Q: A phenylalanine on a loop of the target, with an isoleucine on the strand just before it, marks the site in question. The target is a Crp/Fnr family transcriptional regulator from Pseudomonadota, possibly just one domain of it, and the design is a helical minibinder of 69 residues.

Target sequence: MNIHASLPIAFPSQPRHSPSSIEPRCDFIQQGDTVVRPRLVLEGWAAGYRITFDGRRQLTNLYLPGEIIGVWRSNQPSFYHAVMSISRLQLIEFGSLPESDVVELECALIERQLENSIFRLGCLSAYERMAHLFLELGERLAMRGQGEADSYHMPLTQELLADLVGISSVHVNRTLQQMRADGVIRLVNCRLEILDREELADQVNYQPLF

Starting binder sequence: MSLAERVERAAEQAAAVIRAARSGAMGEAETEREVTRLKRELLDVLEKTEDEDVRELIAWTIYNLNNYR

Folding the sequences together gives this model.
């Protein structure tokens, strides 16, 4: 919805929905749940994930500040993954479905993010996967005014990074150590800095989402 | 001023800031300051209201401020 004065404000008659704050590492959507009203992320990170019967976990989606949870084009909307908070999460529900141009934009961005995940898993080494991911996260945050493309708050643990990029947490730890030793990144107190963004982007064939 | 009126004013100001930024009438640094100020105002009201209509306008206004480019 455009906020120009000529557009009507949608006023749904739906019941109020309360959870505006979720503590870190809490599930709040289960796999298979019917798509509820879309929620804007005001603060914090969330992850969409699937888990096998024997407990192996794959993070399939990240939801960053400024992004929307629960945007679908499907006529049969159910969450294909569970959603948990990573850090303290603040959400606000839209009272009505977003306008079609908002749905198209957000879905197109999700599709490109999923294609990036496939590219990383299919073509990139562990080091390259991590670098490519950090470039994408920086761009996503910067586009929404939530950080700079080369310097941002990054609350993913090594375990969560491992489950996102499809390698062991030991391998993530060694990869991060190597990236620091190479002078490619700095990561202190959940602040990630990419020390030469253009050089790293060229190294891993990074294509901007926008 | 009521909470609803505060949000309506903030939404009008947000629309004006976005138009100015897109047309080049407002520089990037000034735009970021105005966006930050407006988001703080909206979040302050969000903590104080359970009104569905006010919360809906807050959500849209913040979304548009995040995507003004």
């Amino acid at each position: 919805m455009n906020i120009h004065a000529s557009l009507p404000i949608a006023f749904p008659s739906q019941p109020r929905h309360s959870p505006s704050s979720i503590e870190p590492r809490c599930d709040f959507i289960q796999q298979g749940d019917t798509v509820v009203r879309p929620r804007l992320v005001l603060e914090g990170w969330a992850a969409g994930y699937r888990i096998t019967f024997d407990g192996r976990r794959q993070l399939t989606n990240l939801y960053l500040p400024g992004e929307i949870i629960g945007v679908w084009r499907s006529n049969q909307p159910s969450f294909y993954h569970a959603v948990m908070s990573i850090s303290r999460l603040q959400l606000i529900e839209f009272g009505s479905l977003p306008e079609s141009d908002v749905v198209e934009l957000e879905c197109a961005l999700i599709e490109r993010q999923l294609e990036n995940s496939i590219f990383r898993l299919g073509c990139l080494s562990a080091y390259e996967r991590m670098a490519h991911l950090f470039l994408e996260l920086g761009e996503r945050l910067a586009m929404r005014g939530q950080g700079e493309a080369d310097s941002y708050h990054m609350p993913l643990t090594q375990e969560l990074l491992a489950d996102l990029v499809g390698i062991s947490s030991v391998h993530v730890n060694r990869t991060l150590q190597q990236m620091r030793a190479d002078g490619v990144i700095r990561l202190v107190n959940c602040r990630l800095e990419i020390l030469d963004r253009e050089e790293l982007a060229d190294q891993v064939n990074y294509q901007p989402l926008f | 001023m009521s909470l609803a009126e505060r949000v309506e004013r903030a939404a009008e100001q947000a629309a004006a800031v976005i138009r100015a930024a897109r047309s080049g009438a407002m520089g990037e640094a000034e735009t970021e300051r105005e966006v930050t100020r407006l988001k703080r105002e909206l979040l302050d009201v969000l903590e104080k209201t359970e009104d569905e209509d006010v919360r809906e306008l807050i959500a849209w206004t913040i979304y548009n401020l995040n995507n003004y480019r």

What kind of evidence is there?

A: Every structure and outcome here is computed, and none is measured by experiment. Each round compares one substitution in the binder with the parent, meaning the best design so far.

Q: The first round is p.Asn64Asp, on helix 3, where the asparagine rests against the target's Ile3. What happens?

A: The variant is predicted to bind more weakly. Asp64 has no lasting target contact, although the binder's Glu50 now meets the target's His17. A negative charge probably suits a nonpolar neighbour less well than the neutral amide does.

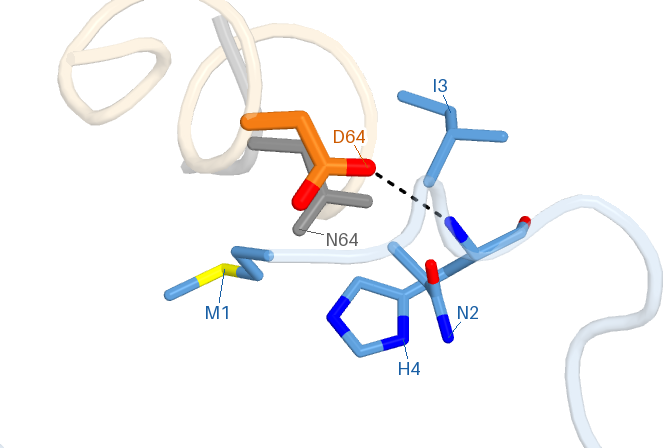
The site of p.Asn64Asp with target Met1, Asn2, Ile3 and His4, showing the old side chain in gray, the new one in orange and target residues in blue. Each close-up shows one of several predicted models, with close polar atoms joined by dashes; a bond that most other predictions lack is treated as absent in the text.

Q: Thr61, on the same helix, has no regular partner on the target. What does p.Thr61Trp do?

A: Weaker binding is predicted. The tryptophan finds no partner either, so its bulk adds nothing to the interface, and the contacts do not explain the loss.

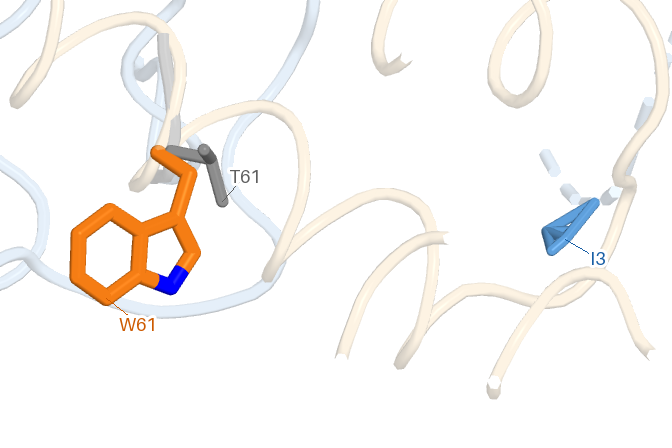
The p.Thr61Trp substitution, with target Ile3.

Q: Ala59, also on helix 3, nestles against the target's Ile92 and Phe94. How does p.Ala59Ser fare?

A: It is predicted to bind much more weakly, and no reliable placement on the target emerges. Serine adds only a hydroxyl, but burying that group against hydrophobic side chains probably costs it its hydrogen bonds to water.

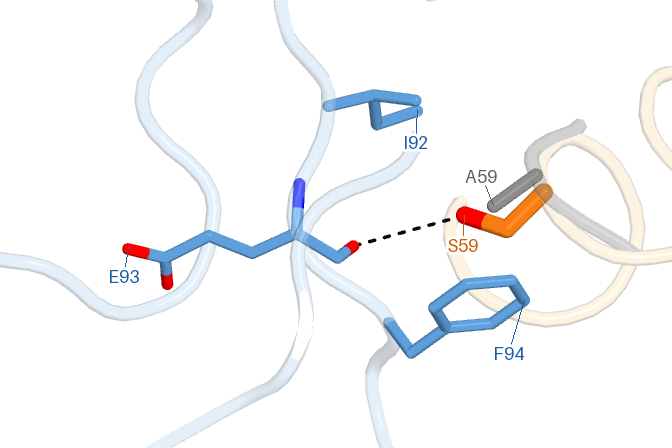
Position 59 in p.Ala59Ser, with target Ile92, Glu93 and Phe94.

Q: And p.Ile62Asp? The isoleucine, a turn further along, lies against the target's Leu40 and Leu42.

A: Predicted binding is far weaker, with the binder's position left uncertain. These strand leucines offer a greasy surface, which likely favors a hydrocarbon side chain and cannot compensate a buried carboxylate.

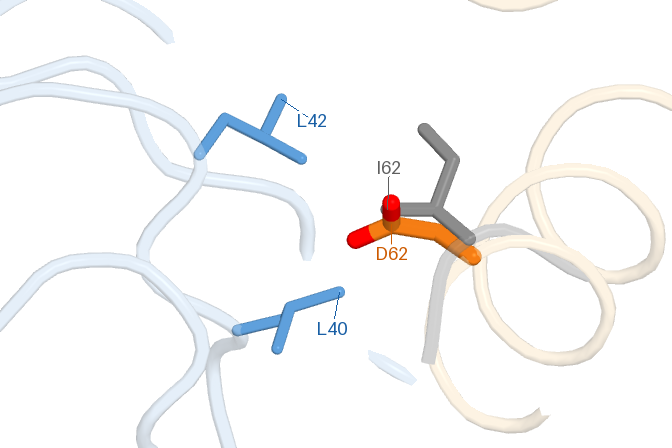
The p.Ile62Asp variant laid onto the earlier design's pose, with target Leu40 and Leu42.

Q: On helix 2, Leu46 touches the target's Ile92. What comes of p.Leu46Asp?

A: This variant is predicted to bind much more weakly, and it has no trustworthy bound arrangement. The likely cause is that a charged, water-seeking group replaces a nonpolar partner for Ile92.

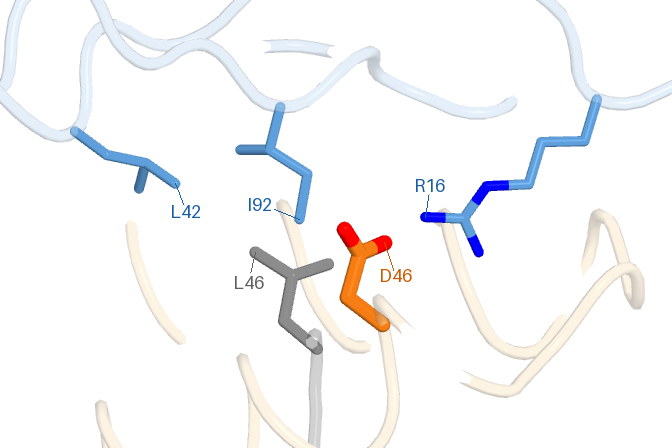
The p.Leu46Asp substitution, with target Arg16, Leu42 and Ile92.

Q: Tyr63, on helix 3, contacts the target's Leu40, Ile68, Val102 and Glu106, and hydrogen-bonds to that glutamate. What about p.Tyr63Leu?

A: The prediction is for far weaker binding, without a dependable pose. Leucine is hydrophobic but shorter and has no hydroxyl, so it probably can neither span this patch nor satisfy Glu106. The round does not separate the ring's contribution from the hydroxyl's.

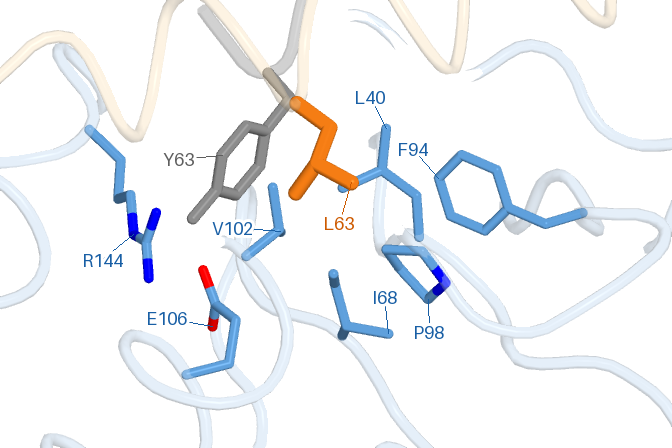
Position 63 in p.Tyr63Leu, with target residues including Leu40, Ile68, Val102 and Glu106.

Q: Over on helix 1, Ala15 leans on the target's Ile3. What follows from p.Ala15Gly?

A: Predicted binding is about the same, so the parent stays. Glycine loses the contact and the binder shifts its position, which suggests that this methyl group contributes little.

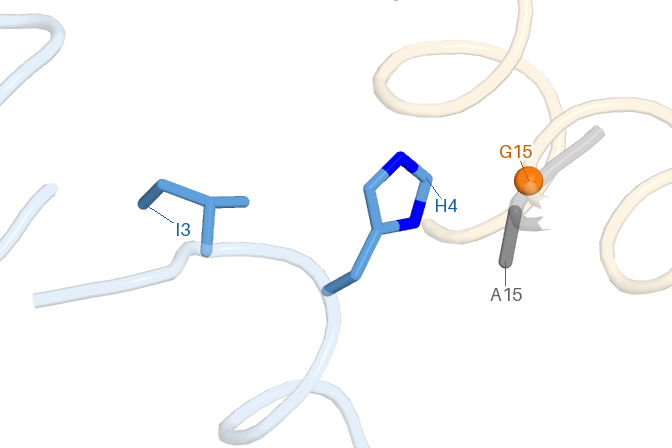
The p.Ala15Gly substitution, with target Ile3 and His4.

Q: The next round is p.Leu46Val, again replacing the helix 2 leucine that touches the target's Ile92. What is the result?

A: It is predicted to bind more tightly and becomes the parent. Val46 still touches Ile92, so the contacts alone do not explain the gain. Taken with the aspartate result, this suggests that the position needs a nonpolar side chain, and that a compact one may fit better.

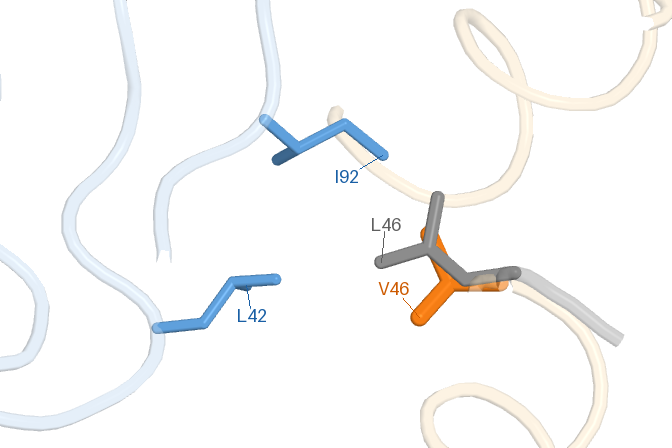
Position 46 in p.Leu46Val, with target Leu42 and Ile92.

Q: Glu52, early in helix 3, lies against the target's Arg16 and forms a salt bridge with it. How does p.Glu52Leu compare?

A: There is little change in predicted binding, and it is not kept. Leu52 makes no persistent target contact. The salt bridge seems dispensable, perhaps because water competes for charges at the rim of an interface.

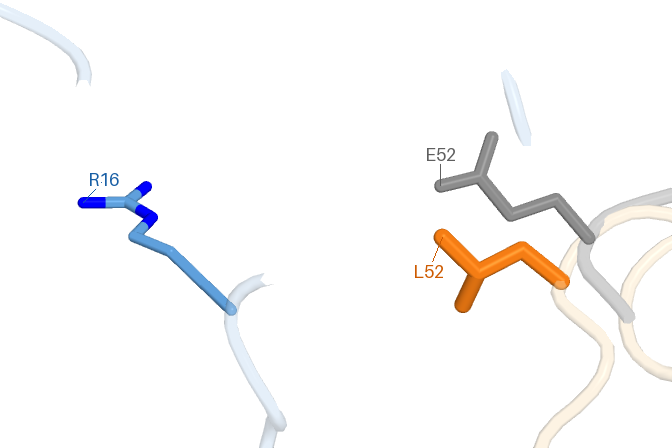
The p.Glu52Leu substitution, with target Arg16.

Q: Asn67, in the loop after helix 3, hydrogen-bonds to the target's Arg144. What does p.Asn67Tyr bring?

A: It is predicted to bind much more weakly. The tyrosine touches the target's Leu105 and Arg144 and hydrogen-bonds to Glu106 and Arg144, but the binder moves and its Val46 loses the target's Ile92. Making room for the ring probably disturbs packing that is worth more than the new contacts.

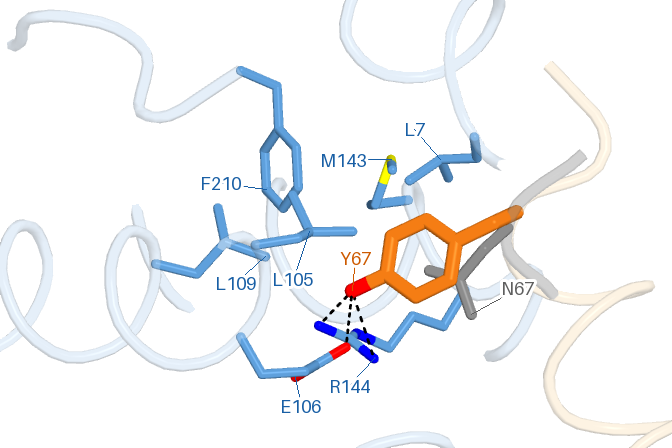
The p.Asn67Tyr substitution, with the old binder laid onto the new pose and target residues including Leu105, Glu106 and Arg144.

Q: Trp60, on helix 3, covers the target's Phe94, Pro98 and Val102. What happens with p.Trp60Tyr?

A: Predicted binding is essentially unchanged, and the parent stands. Tyr60 keeps Phe94 and Pro98, lets go of Val102 and hydrogen-bonds to the backbone of the target's Glu99. Elsewhere, the binder's Glu50 meets the target's His17, and its Glu52 pairs with the target's Arg37. Either these changes balance or the position matters little.

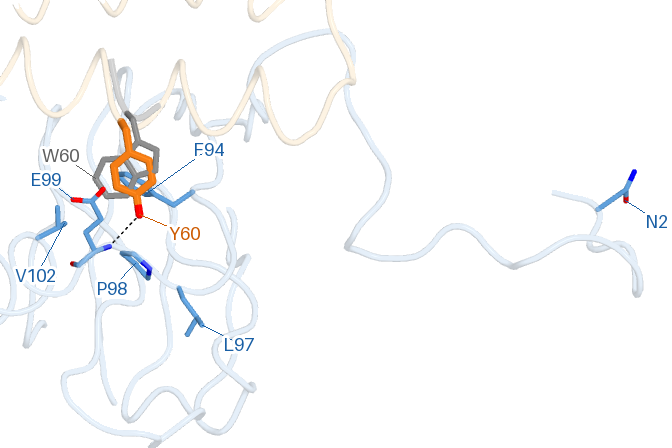
Position 60 in p.Trp60Tyr, with target residues including Phe94, Pro98, Glu99 and Val102.

Q: And p.Trp60Ser, which swaps that same ring over the target's Phe94, Pro98 and Val102 for a small polar group?

A: Again the variant is predicted to bind about as tightly as the parent, and it is not carried forward. Ser60 only grazes Phe94. With both replacements tolerated, the tryptophan appears to contribute less than its size suggests.

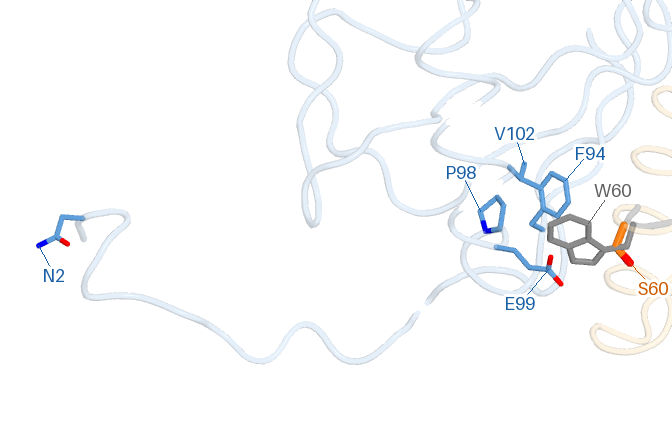
The p.Trp60Ser substitution, with target residues including Phe94, Pro98 and Val102.

Q: Asp53, on helix 3, has no consistent contact with the target. Does p.Asp53Glu change anything?

A: Predicted binding stays level, so the parent is retained. Glutamate keeps the charge and also finds no partner, so the target probably sees little difference.

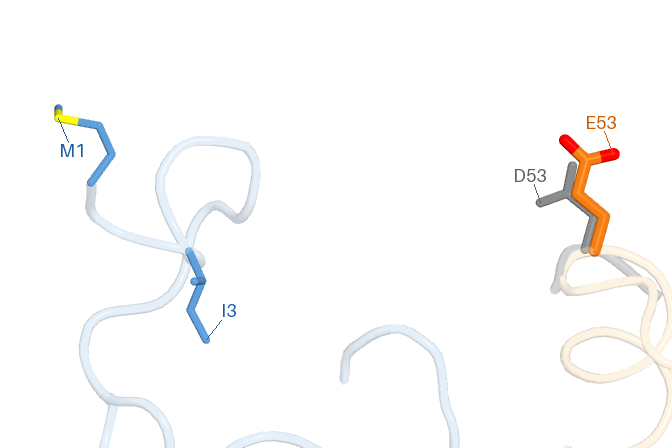
The p.Asp53Glu substitution, with target Met1 and Ile3.

Q: Glu56, on helix 3, touches the target's Gly95 and hydrogen-bonds to its Ser96. What is the effect of p.Glu56Lys?

A: The two are predicted to bind about equally, and the parent remains. Lys56 merely brushes the target's Glu93 and Phe94, while the binder's Glu52 gains a salt bridge to the target's Arg37. The glutamate's hold on this loop may be modest, or the new pairing may offset its loss.

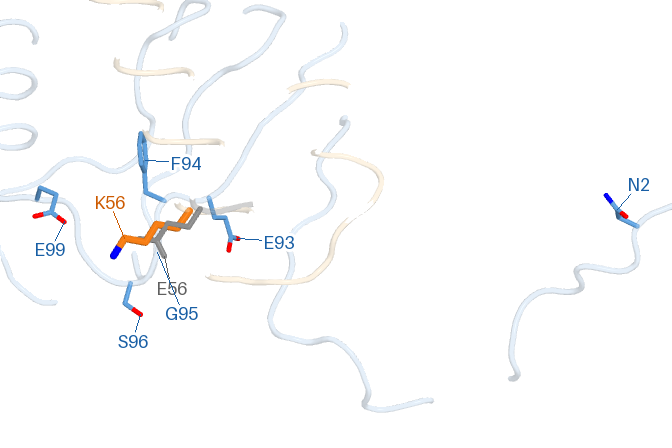
Position 56 in p.Glu56Lys, with target residues including Glu93, Phe94, Gly95 and Ser96.

Q: What about p.Glu56Asp, replacing that same partner of the target's Gly95 and Ser96?

A: It is predicted to bind much more tightly and becomes the parent, with Val46 retained. Asp56 sits against both residues and hydrogen-bonds to the backbone of each, as well as to the serine side chain. The binder's Trp60 also gains a hydrogen bond to Ser96. The shorter, less flexible side chain probably holds its carboxylate just where the loop's donors point. Since glutamate and lysine fare alike, geometry seems to matter more than charge alone.

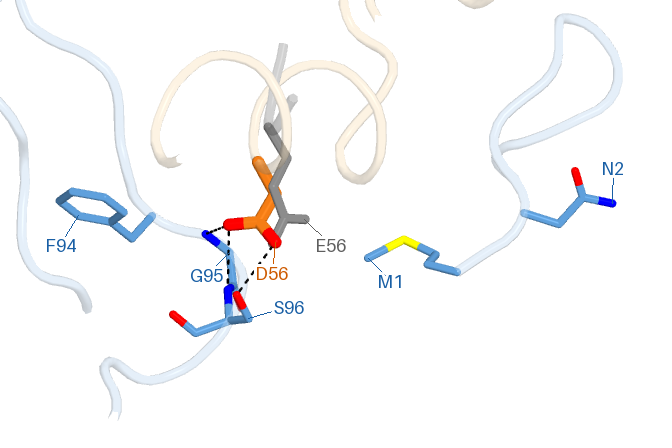
The p.Glu56Asp substitution, with target residues including Phe94, Gly95 and Ser96.

Q: Glu47, in the loop after helix 2, hydrogen-bonds to the target's Ser20. How does p.Glu47Tyr do?

A: It is predicted to bind more weakly. Tyr47 trades Ser20 for contact with the target's Pro19 and a hydrogen bond to its Gln90, and the binder's Val46 comes away from the target's Ile92. The ring may gain its partners at the expense of the packing next door.

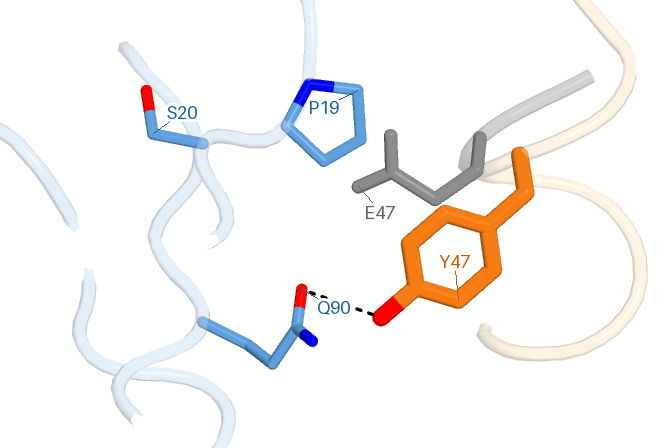
Position 47 in p.Glu47Tyr, with target Pro19, Ser20 and Gln90.

Q: Asn66, at the end of helix 3, rests against the target's Arg144 and hydrogen-bonds to its Gln146. What does p.Asn66Lys do?

A: Much weaker binding is predicted. The lysine keeps a hydrogen bond to Gln146 but leaves Arg144 and touches the target's Gly66 instead. Repulsion between the lysine and the arginine is a plausible reason, though the extra length may also count.

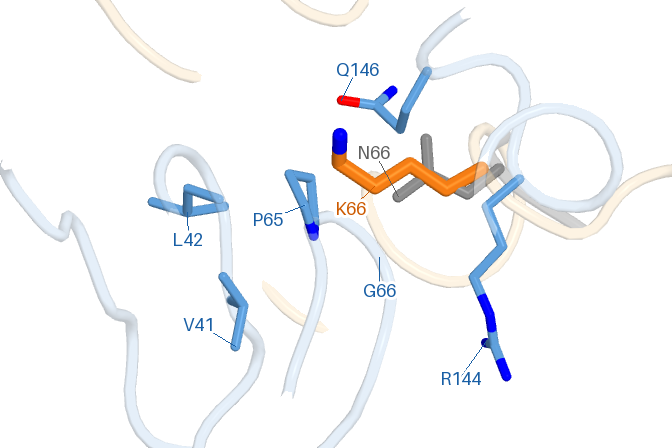
The p.Asn66Lys substitution, with target residues including Gly66, Arg144 and Gln146.

Q: Which design comes out best overall?

A: The one carrying p.Leu46Val and p.Glu56Asp. It is predicted to bind much more tightly than the starting design, and its interface is modelled with confidence.

Final binder sequence: MSLAERVERAAEQAAAVIRAARSGAMGEAETEREVTRLKRELLDVVEKTEDEDVRDLIAWTIYNLNNYR

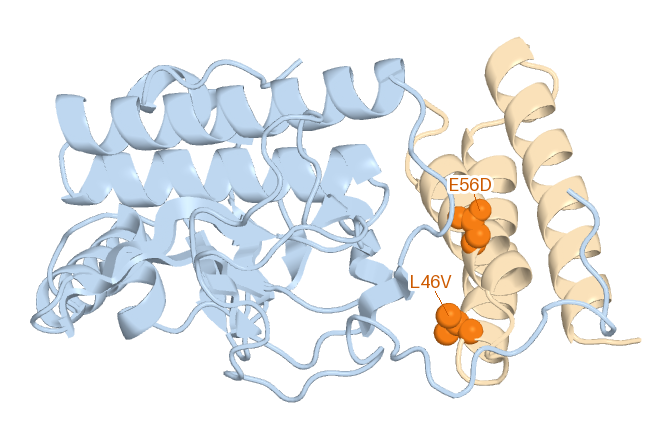
The whole final complex, with the target in pale blue, the binder in pale orange and the side chains that differ from the start as orange spheres.

Q: So what does this target want from a binder?

A: The predictions favor a nonpolar core against the target's Leu40, Leu42, Ile92 and Phe94. On the binder, that means a compact valine at 46, alanine at 59 and isoleucine at 62, with the untested Leu43 and Ile58 alongside. They also favor tyrosine at 63, which lies across the hydrophobic surface and hydrogen-bonds to the target's Glu106.

Around that core, the preference is for short polar side chains: aspartate at 56 for the backbone of the target's Gly95 and Ser96, and asparagines at 66 and 67 beside its Arg144. Binder positions 15, 52, 53 and 60 tolerate the replacements tried, although all of those tests precede Asp56 and the hydrogen bond that Trp60 gains with it.

The things to avoid are polar or charged groups in the core, aspartate at 64, lysine at 66, and bulky rings at 47, 61 or 67. In these predictions, new contacts at the edge do not pay when the binder's Val46 loses its hold on the target's Ile92.